Side-chain substitutions in a minibinder against an archaeal PIN domain-containing protein

A tyrosine on a loop of the target, an archaeal PIN domain-containing protein, offers a binder both an aromatic ring and a hydroxyl group. Nearby, the target's helices present hydrophobic side chains bordered by acidic ones. All structures and binding outcomes described here are computational predictions, not measurements.

Target sequence: MDKAIIVDTDIASAFAKIERLNLLLCLFSNHSIYITPRIFEELSVSLDYGYTFPLDVFESFDIVYPSEGENKLYKEMLVGNKSLGKGELEAISICKNRGYMFSSMDFVALQFAVSMNIDVLDLQSILRALWRSGIKSKDEVKMIIREIEDKDNTSIGDSHSIVE

Starting minibinder, 82 residues: MAKKFTSEQLQRLRFEVKIFKRILKKFEKILKKIEKEEKDDKDDKKDKKKKDEEELILLLLIMLKLFFSIAHYLFEVVKSNQ

This is the structural model for those sequences.
């Protein structure tokens, strides 16, 4: 049985903006992929500014709702943590309780999740898995990296090592 | 005996309503855009209109998904209170 995966706002938007959410569905076809209520809300704000990429996310991924205990953990972490957002802490609270994997581009969020013994998936690992699994060639992954950097106005650190 | 929603149940319902309203607002904007495209009667905008209609359908599907999520949740709440 494969663990469920909660994807953070940044992972979902990065793939949605380049119209390649299907790659996540293909790579993780044996997993359930979720977003949380607060991640849904974060994505939906972009609709007010004319962006449409969140709609593809909402179609592709179901919402997982925190239990009473998970919401309590979330509130406790929110008081004690000033560096992480509500979506990240909500996702981490669910992942901690259910043994779900957490996927994010935020290094601070990933470090916090690891410190709580949560299995994590960063962007580099996803991109590497795409060519290692045979879903995409190395050259295609290089192109995907450039698309994410362009559309997300970001730089993917150590990007040369992803295709090595 | 009268049954109250817990604060967490109310929080979820408020969240679902908030998000539904946001999606509905976008739906209305696209619908008005399509109506304007029909009045302009320009053939060179056919691809733009098709894309807008696809977006409208996607918004409707998302609204239906949210509605059924709320309905399922309310049914579970009613069942657990029995």
């Amino acid at each position: 049985m494969d663990k469920a995966i909660i994807v953070d706002t940044d992972i979902a938007s990065a793939f949605a903006k380049i119209e390649r959410l299907n790659l996540l569905l293909c790579l993780f076809s044996n997993h359930s992929i979720y977003i949380t209520p607060r991640i849904f809300e974060e994505l939906s704000v972009s609709l007010d500014y004319g962006y449409t990429f969140p709609l593809d996310v909402f179609e592709s991924f179901d919402i997982v709702y925190p239990s009473e205990g998970e919401n309590k953990l979330y509130k406790e972490m929110l008081v004690g943590n000033k560096s992480l957002g509500k979506g990240e802490l909500e996702a981490i609270s669910i992942c901690k309780n259910r043994g779900y994997m957490f996927s994010s581009m935020d290094f601070v969020a990933l470090q916090f999740a690891v410190s709580m013994n949560i299995d994590v998936l960063d962007l580099q690992s996803i991109l590497r898995a795409l060519w290692r699994s045979g879903i995409k060639s190395k050259d295609e992954v290089k192109m995907i990296i450039r698309e994410i950097e362009d559309k997300d106005n970001t730089s993917i650190g150590d990007s040369h090592s992803i295709v090595e | 005996m009268a049954k109250k929603f817990t604060s967490e149940q109310l929080q979820r319902l408020r969240f679902e309503v908030k998000i539904f309203k946001r999606i509905l607002k976008k739906f209305e904007k696209i619908l008005k855009k399509i109506e304007k495209e029909e009045k302009d009667d320009k053939d060179d905008k056919k691809d733009k209109k098709k894309k807008d209609e696809e977006e409208l359908i996607l918004l409707l599907l998302i609204m239906l998904k949210l509605f059924f999520s709320i309905a399922h949740y309310l049914f579970e709440v009613v069942k657990s209170n029995q």

The tyrosine is target Tyr65, and in the starting model it lies against Arg12 and Glu16 of the binder's first helix. Further along this helix, Phe15, Ile19 and Ile23 cover target Pro37, Phe40, Glu41 and Phe58, while binder Lys18 and Arg22 form salt bridges with target Glu41 and Asp48. The binder's second helix gathers Glu55, Leu58, Leu59 and Ile62 around target Leu55, and its Lys65 pairs with target Asp62. All substitutions are in the binder, and each design is built on, and compared with, the best design so far.

(1) I23Y ranks worse than the starting design. Binder Ile23, in the first helix, rests against target Phe58, whereas the tyrosine variant cannot be placed on the target with confidence. A long, rigid ring with a polar tip may fit this hydrophobic spot less well than a compact aliphatic group. Isoleucine is retained.

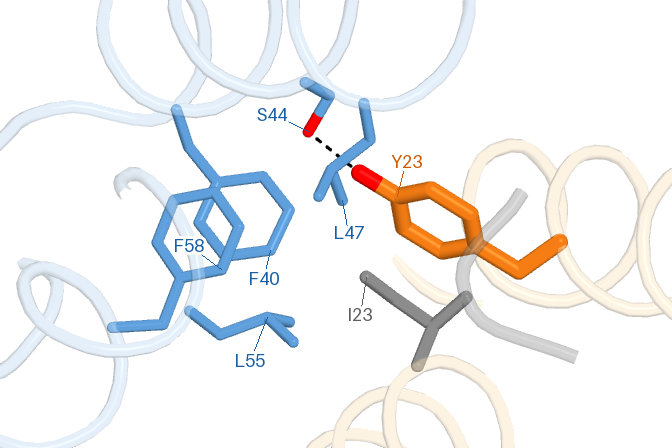
I23Y near target Phe40, Leu55 and Phe58, with the old side chain in gray, the new one in orange and target residues in blue. Dashes in these pictures mark polar contacts in a single prediction; some don't hold up in repeat predictions, and the text doesn't count them.

(2) With I19F, predicted affinity increases. Binder Ile19 touches target Phe40 and Glu41, and phenylalanine keeps these contacts while also reaching Pro37 and Ile63. The ring probably fills hydrophobic space that isoleucine leaves open. Elsewhere, binder Glu8 gains contact with target Ser67 and binder Ile62 with target Glu59, while binder Leu66 loses target Phe40. This becomes the best design so far, and Phe19 is carried forward.

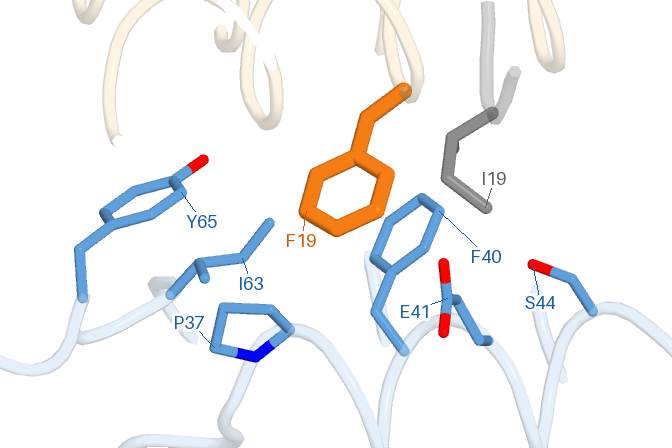
I19F among target Pro37, Phe40, Glu41, Ile63 and Tyr65.

(3) E16S is predicted to be tolerated, with about the same rank. Binder Glu16 lies against target Tyr65, but the short serine makes no lasting contact with the target. Binder Lys18 gains packing against target Glu41, and binder Ile62 loses it against target Glu59. The contact from position 16 thus appears dispensable, although removing it brings no gain, and the substitution is not kept.

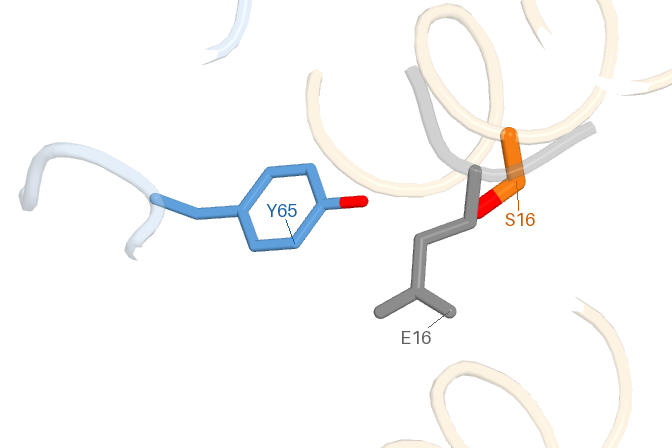
E16S beside target Tyr65.

(4) L66T ranks far worse. Binder Leu66, in the second helix, only grazes target Ile63, yet the threonine variant has no reliable binding pose. So slight a contact does not explain the size of the loss. Leucine may support the binder's own helix packing, which the smaller, polar, β-branched threonine would do less well. Leu66 stays.

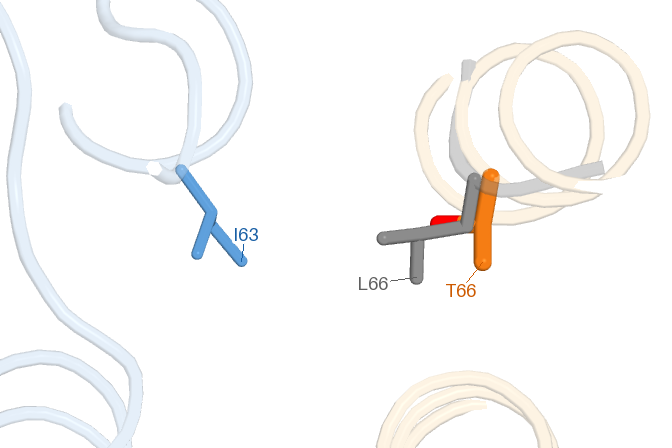
L66T next to target Ile63.

(5) R12Y/I62M is predicted to be severely damaging. Before the change, binder Arg12 lies on target Tyr65, and binder Ile62 sits against target Leu55, Phe58 and Glu59. Afterwards the position of the binder is uncertain. Tyrosine may lack the flexibility to settle against the loop, or the longer methionine may fit the hydrophobic patch poorly. The effects cannot be separated, and both substitutions are dropped.

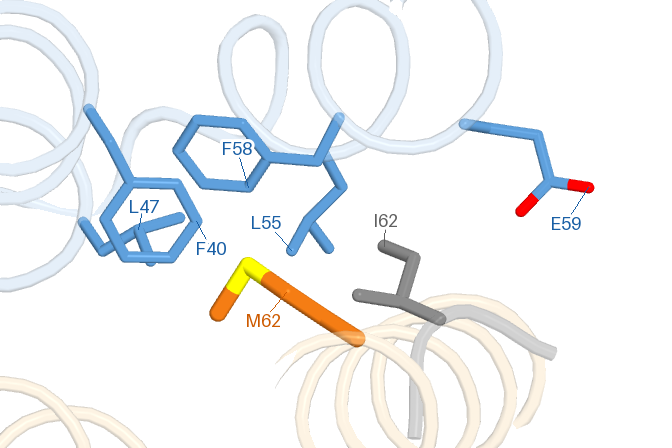
I62M with target Leu55, Phe58 and Glu59.

(6) E8D leaves predicted affinity essentially unchanged. Binder Glu8, early in the first helix, touches target Ser67 and Glu68, placing its negative charge close to that of Glu68. Aspartate loses Ser67 but still touches Glu68 and hydrogen bonds to its backbone. The like charges remain close, so the substitution seems to exchange one modest contact for another. Glu8 is retained.

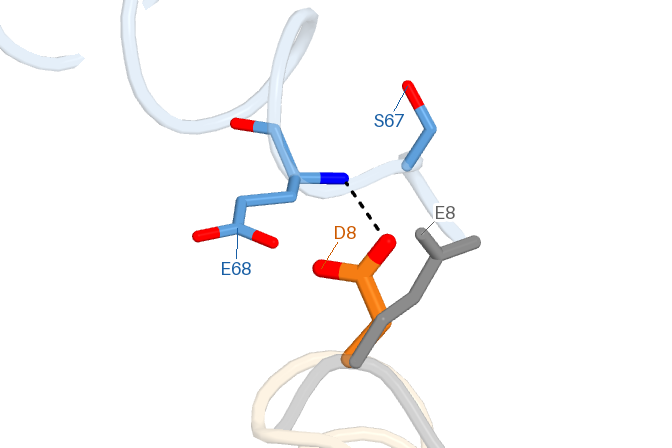
E8D beside target Ser67 and Glu68.

(7) E8S/E55S ranks about level with the best design so far. Binder Ser8 keeps contact with target Glu68 without the charge repulsion, but loses Ser67. In the second helix, binder Glu55 rests on target Leu55, whereas serine there only brushes target Thr52. Relief of repulsion may offset the lost packing, or both positions may simply contribute little. Neither serine is carried forward.

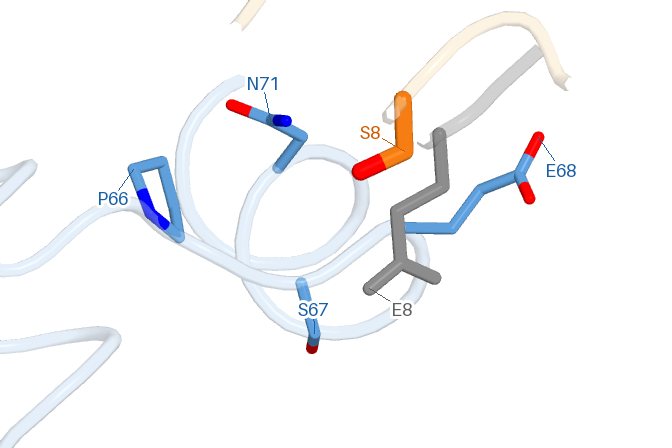
E8S near target Ser67, Glu68 and Asn71.

(8) For Q11E/E16L, predicted affinity decreases sharply. In the parent design, binder Gln11 hydrogen bonds to target Asn71 and binder Glu16 touches target Tyr65; the variant yields no dependable complex. Glutamate at position 11 removes a hydrogen-bond donor and adds negative charge near an acidic surface, while leucine may be awkward beside the tyrosine hydroxyl. The tolerance of E16S suggests that losing Glu16 is not in itself the cause, but either new side chain could be. The pair is discarded.

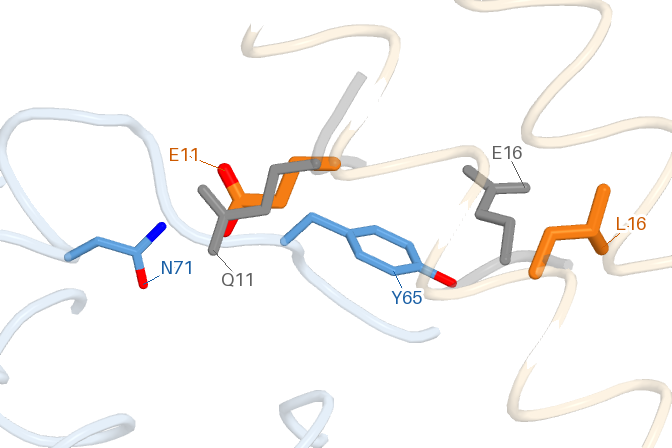
Q11E/E16L laid onto the earlier design's pose, with target Tyr65 and Asn71.

(9) R12V/L58Y ranks much worse. Binder Val12 still touches target Tyr65, as arginine does. In the second helix, binder Leu58 lies on target Leu55 and Glu59, whereas tyrosine keeps Leu55 and trades Glu59 for Asp56, to which it hydrogen bonds. Binder Ser7 also gains a hydrogen bond to target Glu68 and binder Glu8 is no longer close to that residue's charge, while binder Lys65 loses its packing on target Asp62. These contacts do not readily explain so large a decline, although losing a positive charge opposite an acidic target may contribute. Neither substitution is kept.

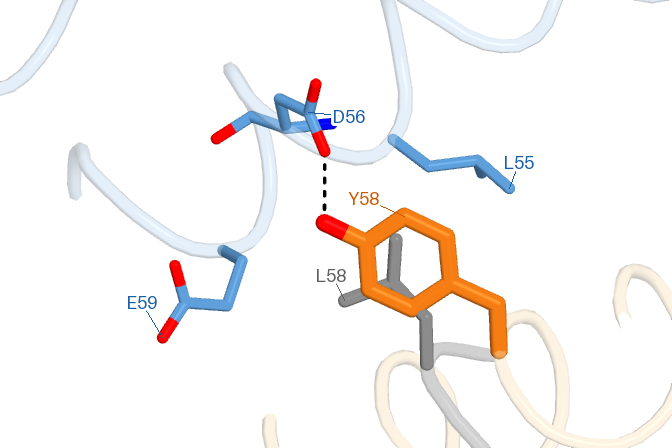
L58Y with target Leu55, Asp56 and Glu59.

(10) F15P is predicted to be highly damaging. Binder Phe15 touches target Pro37, and proline touches both Pro37 and Glu41, but the surrounding contacts rearrange. Binder Arg12 leaves target Tyr65 and hydrogen bonds to the backbone of target Pro66, while binder Glu16 gains a hydrogen bond to that tyrosine. Binder Phe19 exchanges target Pro37 for Phe58, and binder Glu8 loses target Ser67. Proline lacks the backbone NH needed within a helix, so distortion of the first helix is a likely cause. The substitution is dropped.

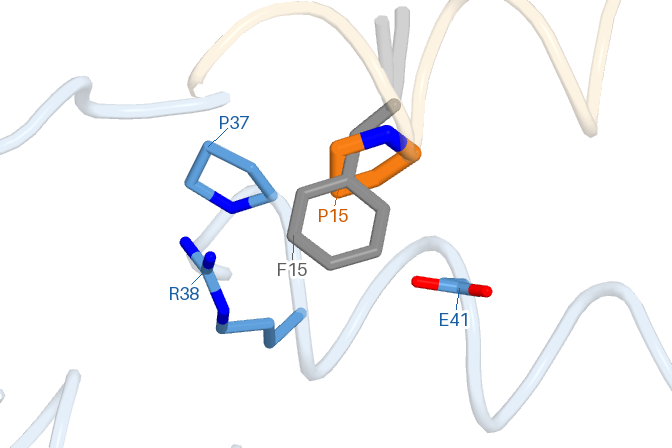
F15P near target Pro37, Arg38 and Glu41, with the old binder laid onto the new pose.

(11) F19K/K65F ranks far below the best design so far. Binder Phe19 occupies the patch formed by target Pro37, Phe40, Glu41 and Ile63. Binder Lys65, in the second helix, forms a salt bridge with target Asp62 and hydrogen bonds to the backbone of target Phe58, Glu59 and Phe61. The variant has no well-defined pose. It puts a charge into a largely hydrophobic site and a nonpolar ring where a charged donor sits, and either mismatch could account for the loss. Both original residues stay.

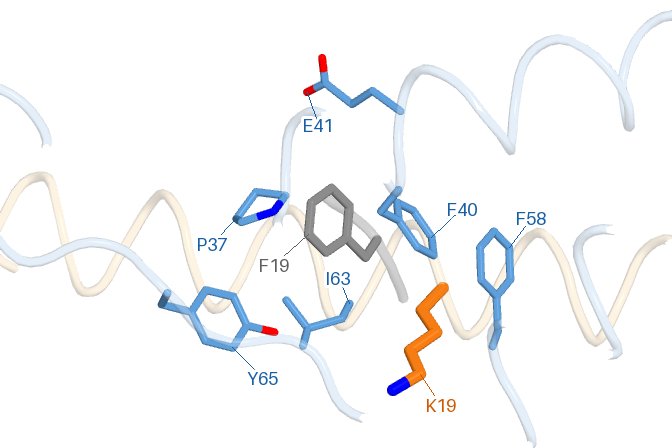
F19K among target Pro37, Phe40, Glu41 and Ile63.

(12) With E16R/R22K, predicted affinity decreases markedly. Binder Glu16 touches target Tyr65, and binder Arg22 lies along target Ser44 while forming a salt bridge with Asp48. No convincing complex is obtained after the change. Lysine preserves the charge at position 22 but lacks the reach and broad hydrogen-bonding group of arginine. Arginine at position 16 could also crowd or repel the binder's own Arg12, so the cause remains open. The pair is not kept.

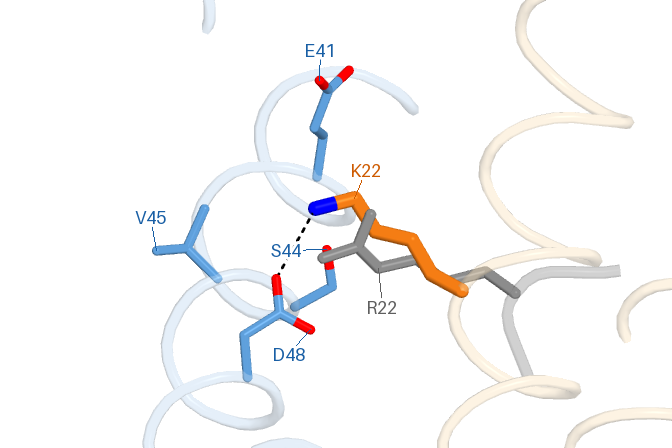
R22K near target Glu41, Ser44, Val45 and Asp48.

(13) E16Q/I57Q is predicted to be advantageous. Binder Gln16 rests on target Tyr65 just as glutamate does, and position 57, in the binder's second helix, has no persistent target contact as either isoleucine or glutamine. The contacts therefore do not explain the gain. Removing a negative charge while keeping the side chain's length may suit this acidic target, or Gln57 may benefit the binder's own surface. Both are carried forward in the new best design so far.

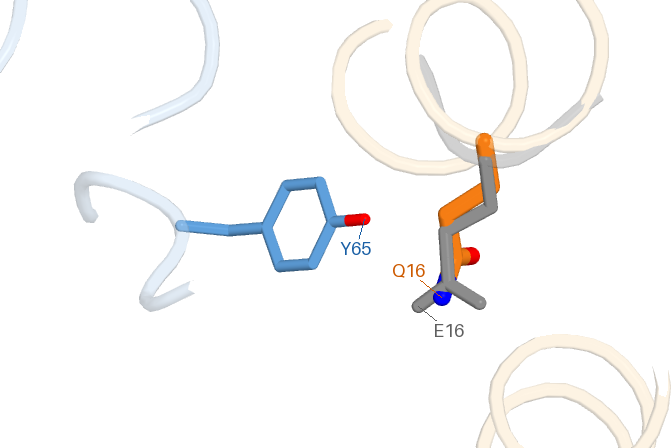
E16Q beside target Tyr65.

(14) Q11S/L58V ranks worse. Serine at binder position 11 loses the hydrogen bond from Gln11 to target Asn71, and valine at binder position 58 scarcely reaches target Leu55 and Glu59, on which leucine rests. Both side chains appear too short to maintain the original contacts, although their separate costs are unknown. Gln11 and Leu58 are retained.

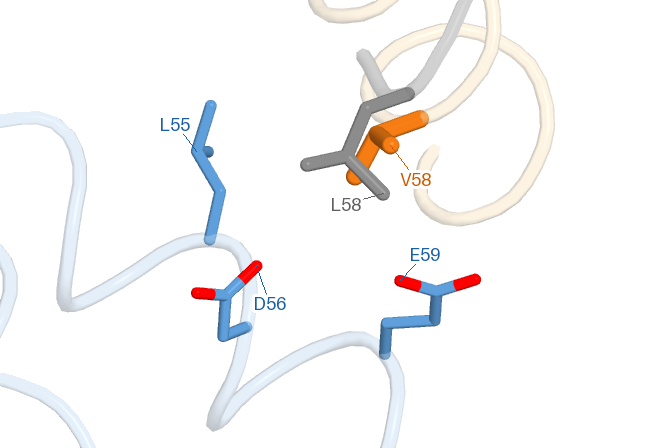
L58V with target Leu55, Asp56 and Glu59.

(15) Predicted affinity decreases with F19V/I62N, and the binder adopts a different pose. Binder Val19 touches target Phe40 and Ser44, giving up the contacts of phenylalanine with Pro37, Glu41 and Ile63. At binder position 62, packing against target Leu55, Phe58 and Glu59 gives way to hydrogen bonds from asparagine to the backbone of target Leu47 and Tyr51. Both helices lose hydrophobic bulk, which plausibly lets the binder shift, and the new polar contacts do not appear to compensate. The variant is set aside.

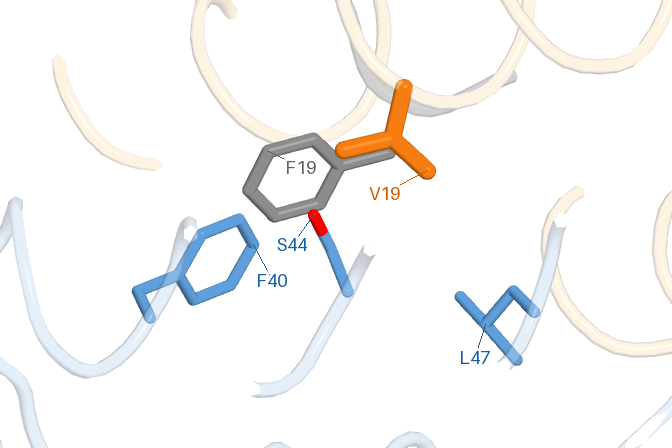
F19V near target Phe40, Ser44 and Leu47, with the old binder laid onto the new pose.

(16) I23V/I62M ranks far worse. Binder Ile23 now touches target Phe40 as well as Phe58, and binder Ile62 meets Phe58 from the other helix, together with target Leu55 and Glu59. The variant cannot be positioned reliably. Valine may leave a gap, and methionine may fail to reproduce the branched shape of isoleucine. I62M also occurs in design 5, which casts suspicion on it, but in neither case does it appear alone. Both isoleucines stay.

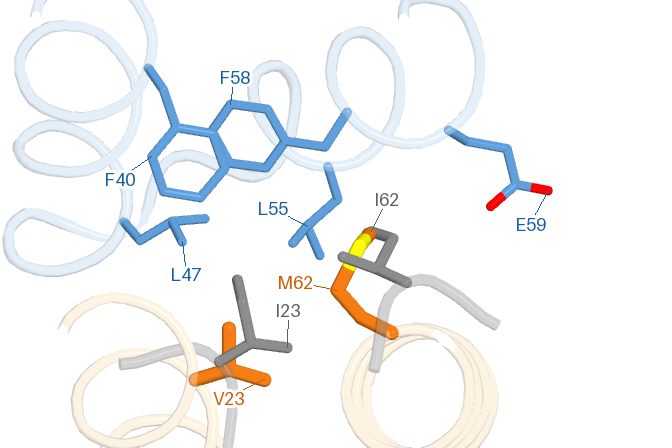
I23V/I62M around target Phe40, Leu55, Phe58 and Glu59.

(17) F15T/E55T ranks better. Binder Phe15 at this stage touches target Pro37 and Tyr65, and threonine keeps only Tyr65. Binder Thr55 lightly brushes target Thr52 and Leu55, whereas glutamate lies firmly against Leu55. Packing thus decreases and does not account for the gain. With binder Phe19 already covering target Pro37, a ring at position 15 may be unnecessary, and removing Glu55 may ease repulsion from the acidic target. Neither substitution can be credited alone, and both enter the best design so far.

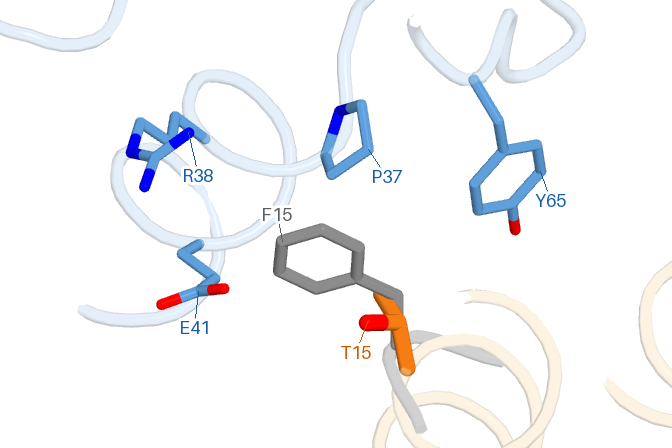
F15T near target Pro37, Glu41 and Tyr65.

(18) K18R/L59W is predicted to be strongly damaging. Binder Lys18 forms a salt bridge with target Glu41, and binder Leu59, in the second helix, touches target Leu55. The variant gives no trustworthy pose. Arginine could in principle preserve the salt bridge, which makes crowding by the bulky tryptophan the more obvious explanation, though it is not tested separately. Both substitutions are discarded.

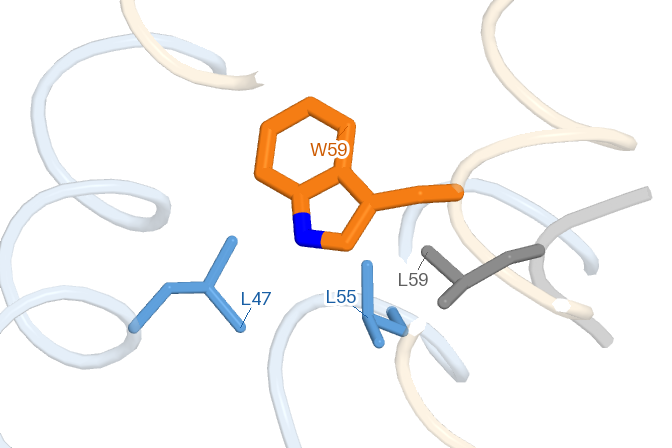
L59W beside target Leu47 and Leu55.

The best design overall is design 17, which carries F15T/E16Q/I19F/E55T/I57Q. It ranks far better than the starting design, and its interface is predicted with confidence.

Final sequence: MAKKFTSEQLQRLRTQVKFFKRILKKFEKILKKIEKEEKDDKDDKKDKKKKDEETLQLLLLIMLKLFFSIAHYLFEVVKSNQ

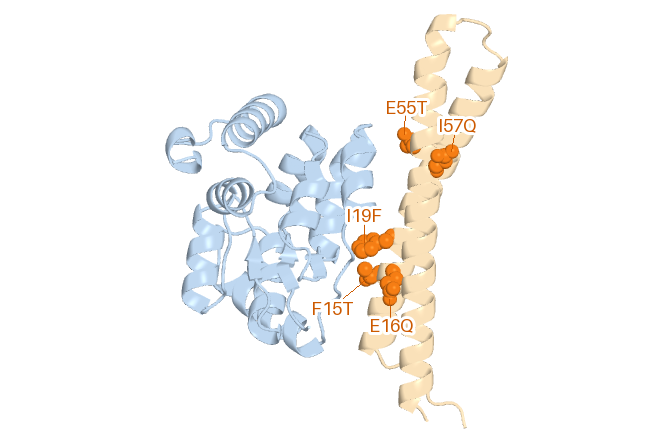
The whole final complex, with the target in pale blue, the binder in pale orange and the side chains that differ from the start as orange spheres.

The predictions favor a closely fitted hydrophobic center. The clearest preference is for phenylalanine at binder position 19, spanning target Pro37, Phe40, Glu41 and Ile63. Around it, medium-sized aliphatic side chains are favored: binder Ile23 and Ile62 against target Phe58, and binder Leu58, Leu59 and Ile62 around target Leu55. Binder Leu66 is also worth keeping despite its slight contact.

At the rim, the favored design sets positive charges against the target's acids, pairing binder Lys18, Arg22 and Lys65 with target Glu41, Asp48 and Asp62, respectively. Binder Lys65 also donates hydrogen bonds to the target backbone, and binder Lys26 lies against target Leu47. Target Tyr65 is covered by binder Arg12, Thr15 and Gln16. Neutral polar residues at binder positions 15, 16, 55 and 57 are favored, though only as pairs of substitutions, and position 8 accepts several polar side chains.

The predictions argue against proline at binder position 15, tyrosine at 23 and threonine at 66. With less certainty, because the substitutions come in pairs, they also disfavor shrinking the central hydrophobic residues or making them polar, enlarging those at 58, 59 and 62, and replacing Gln11, Arg12 or the salt-bridging residues.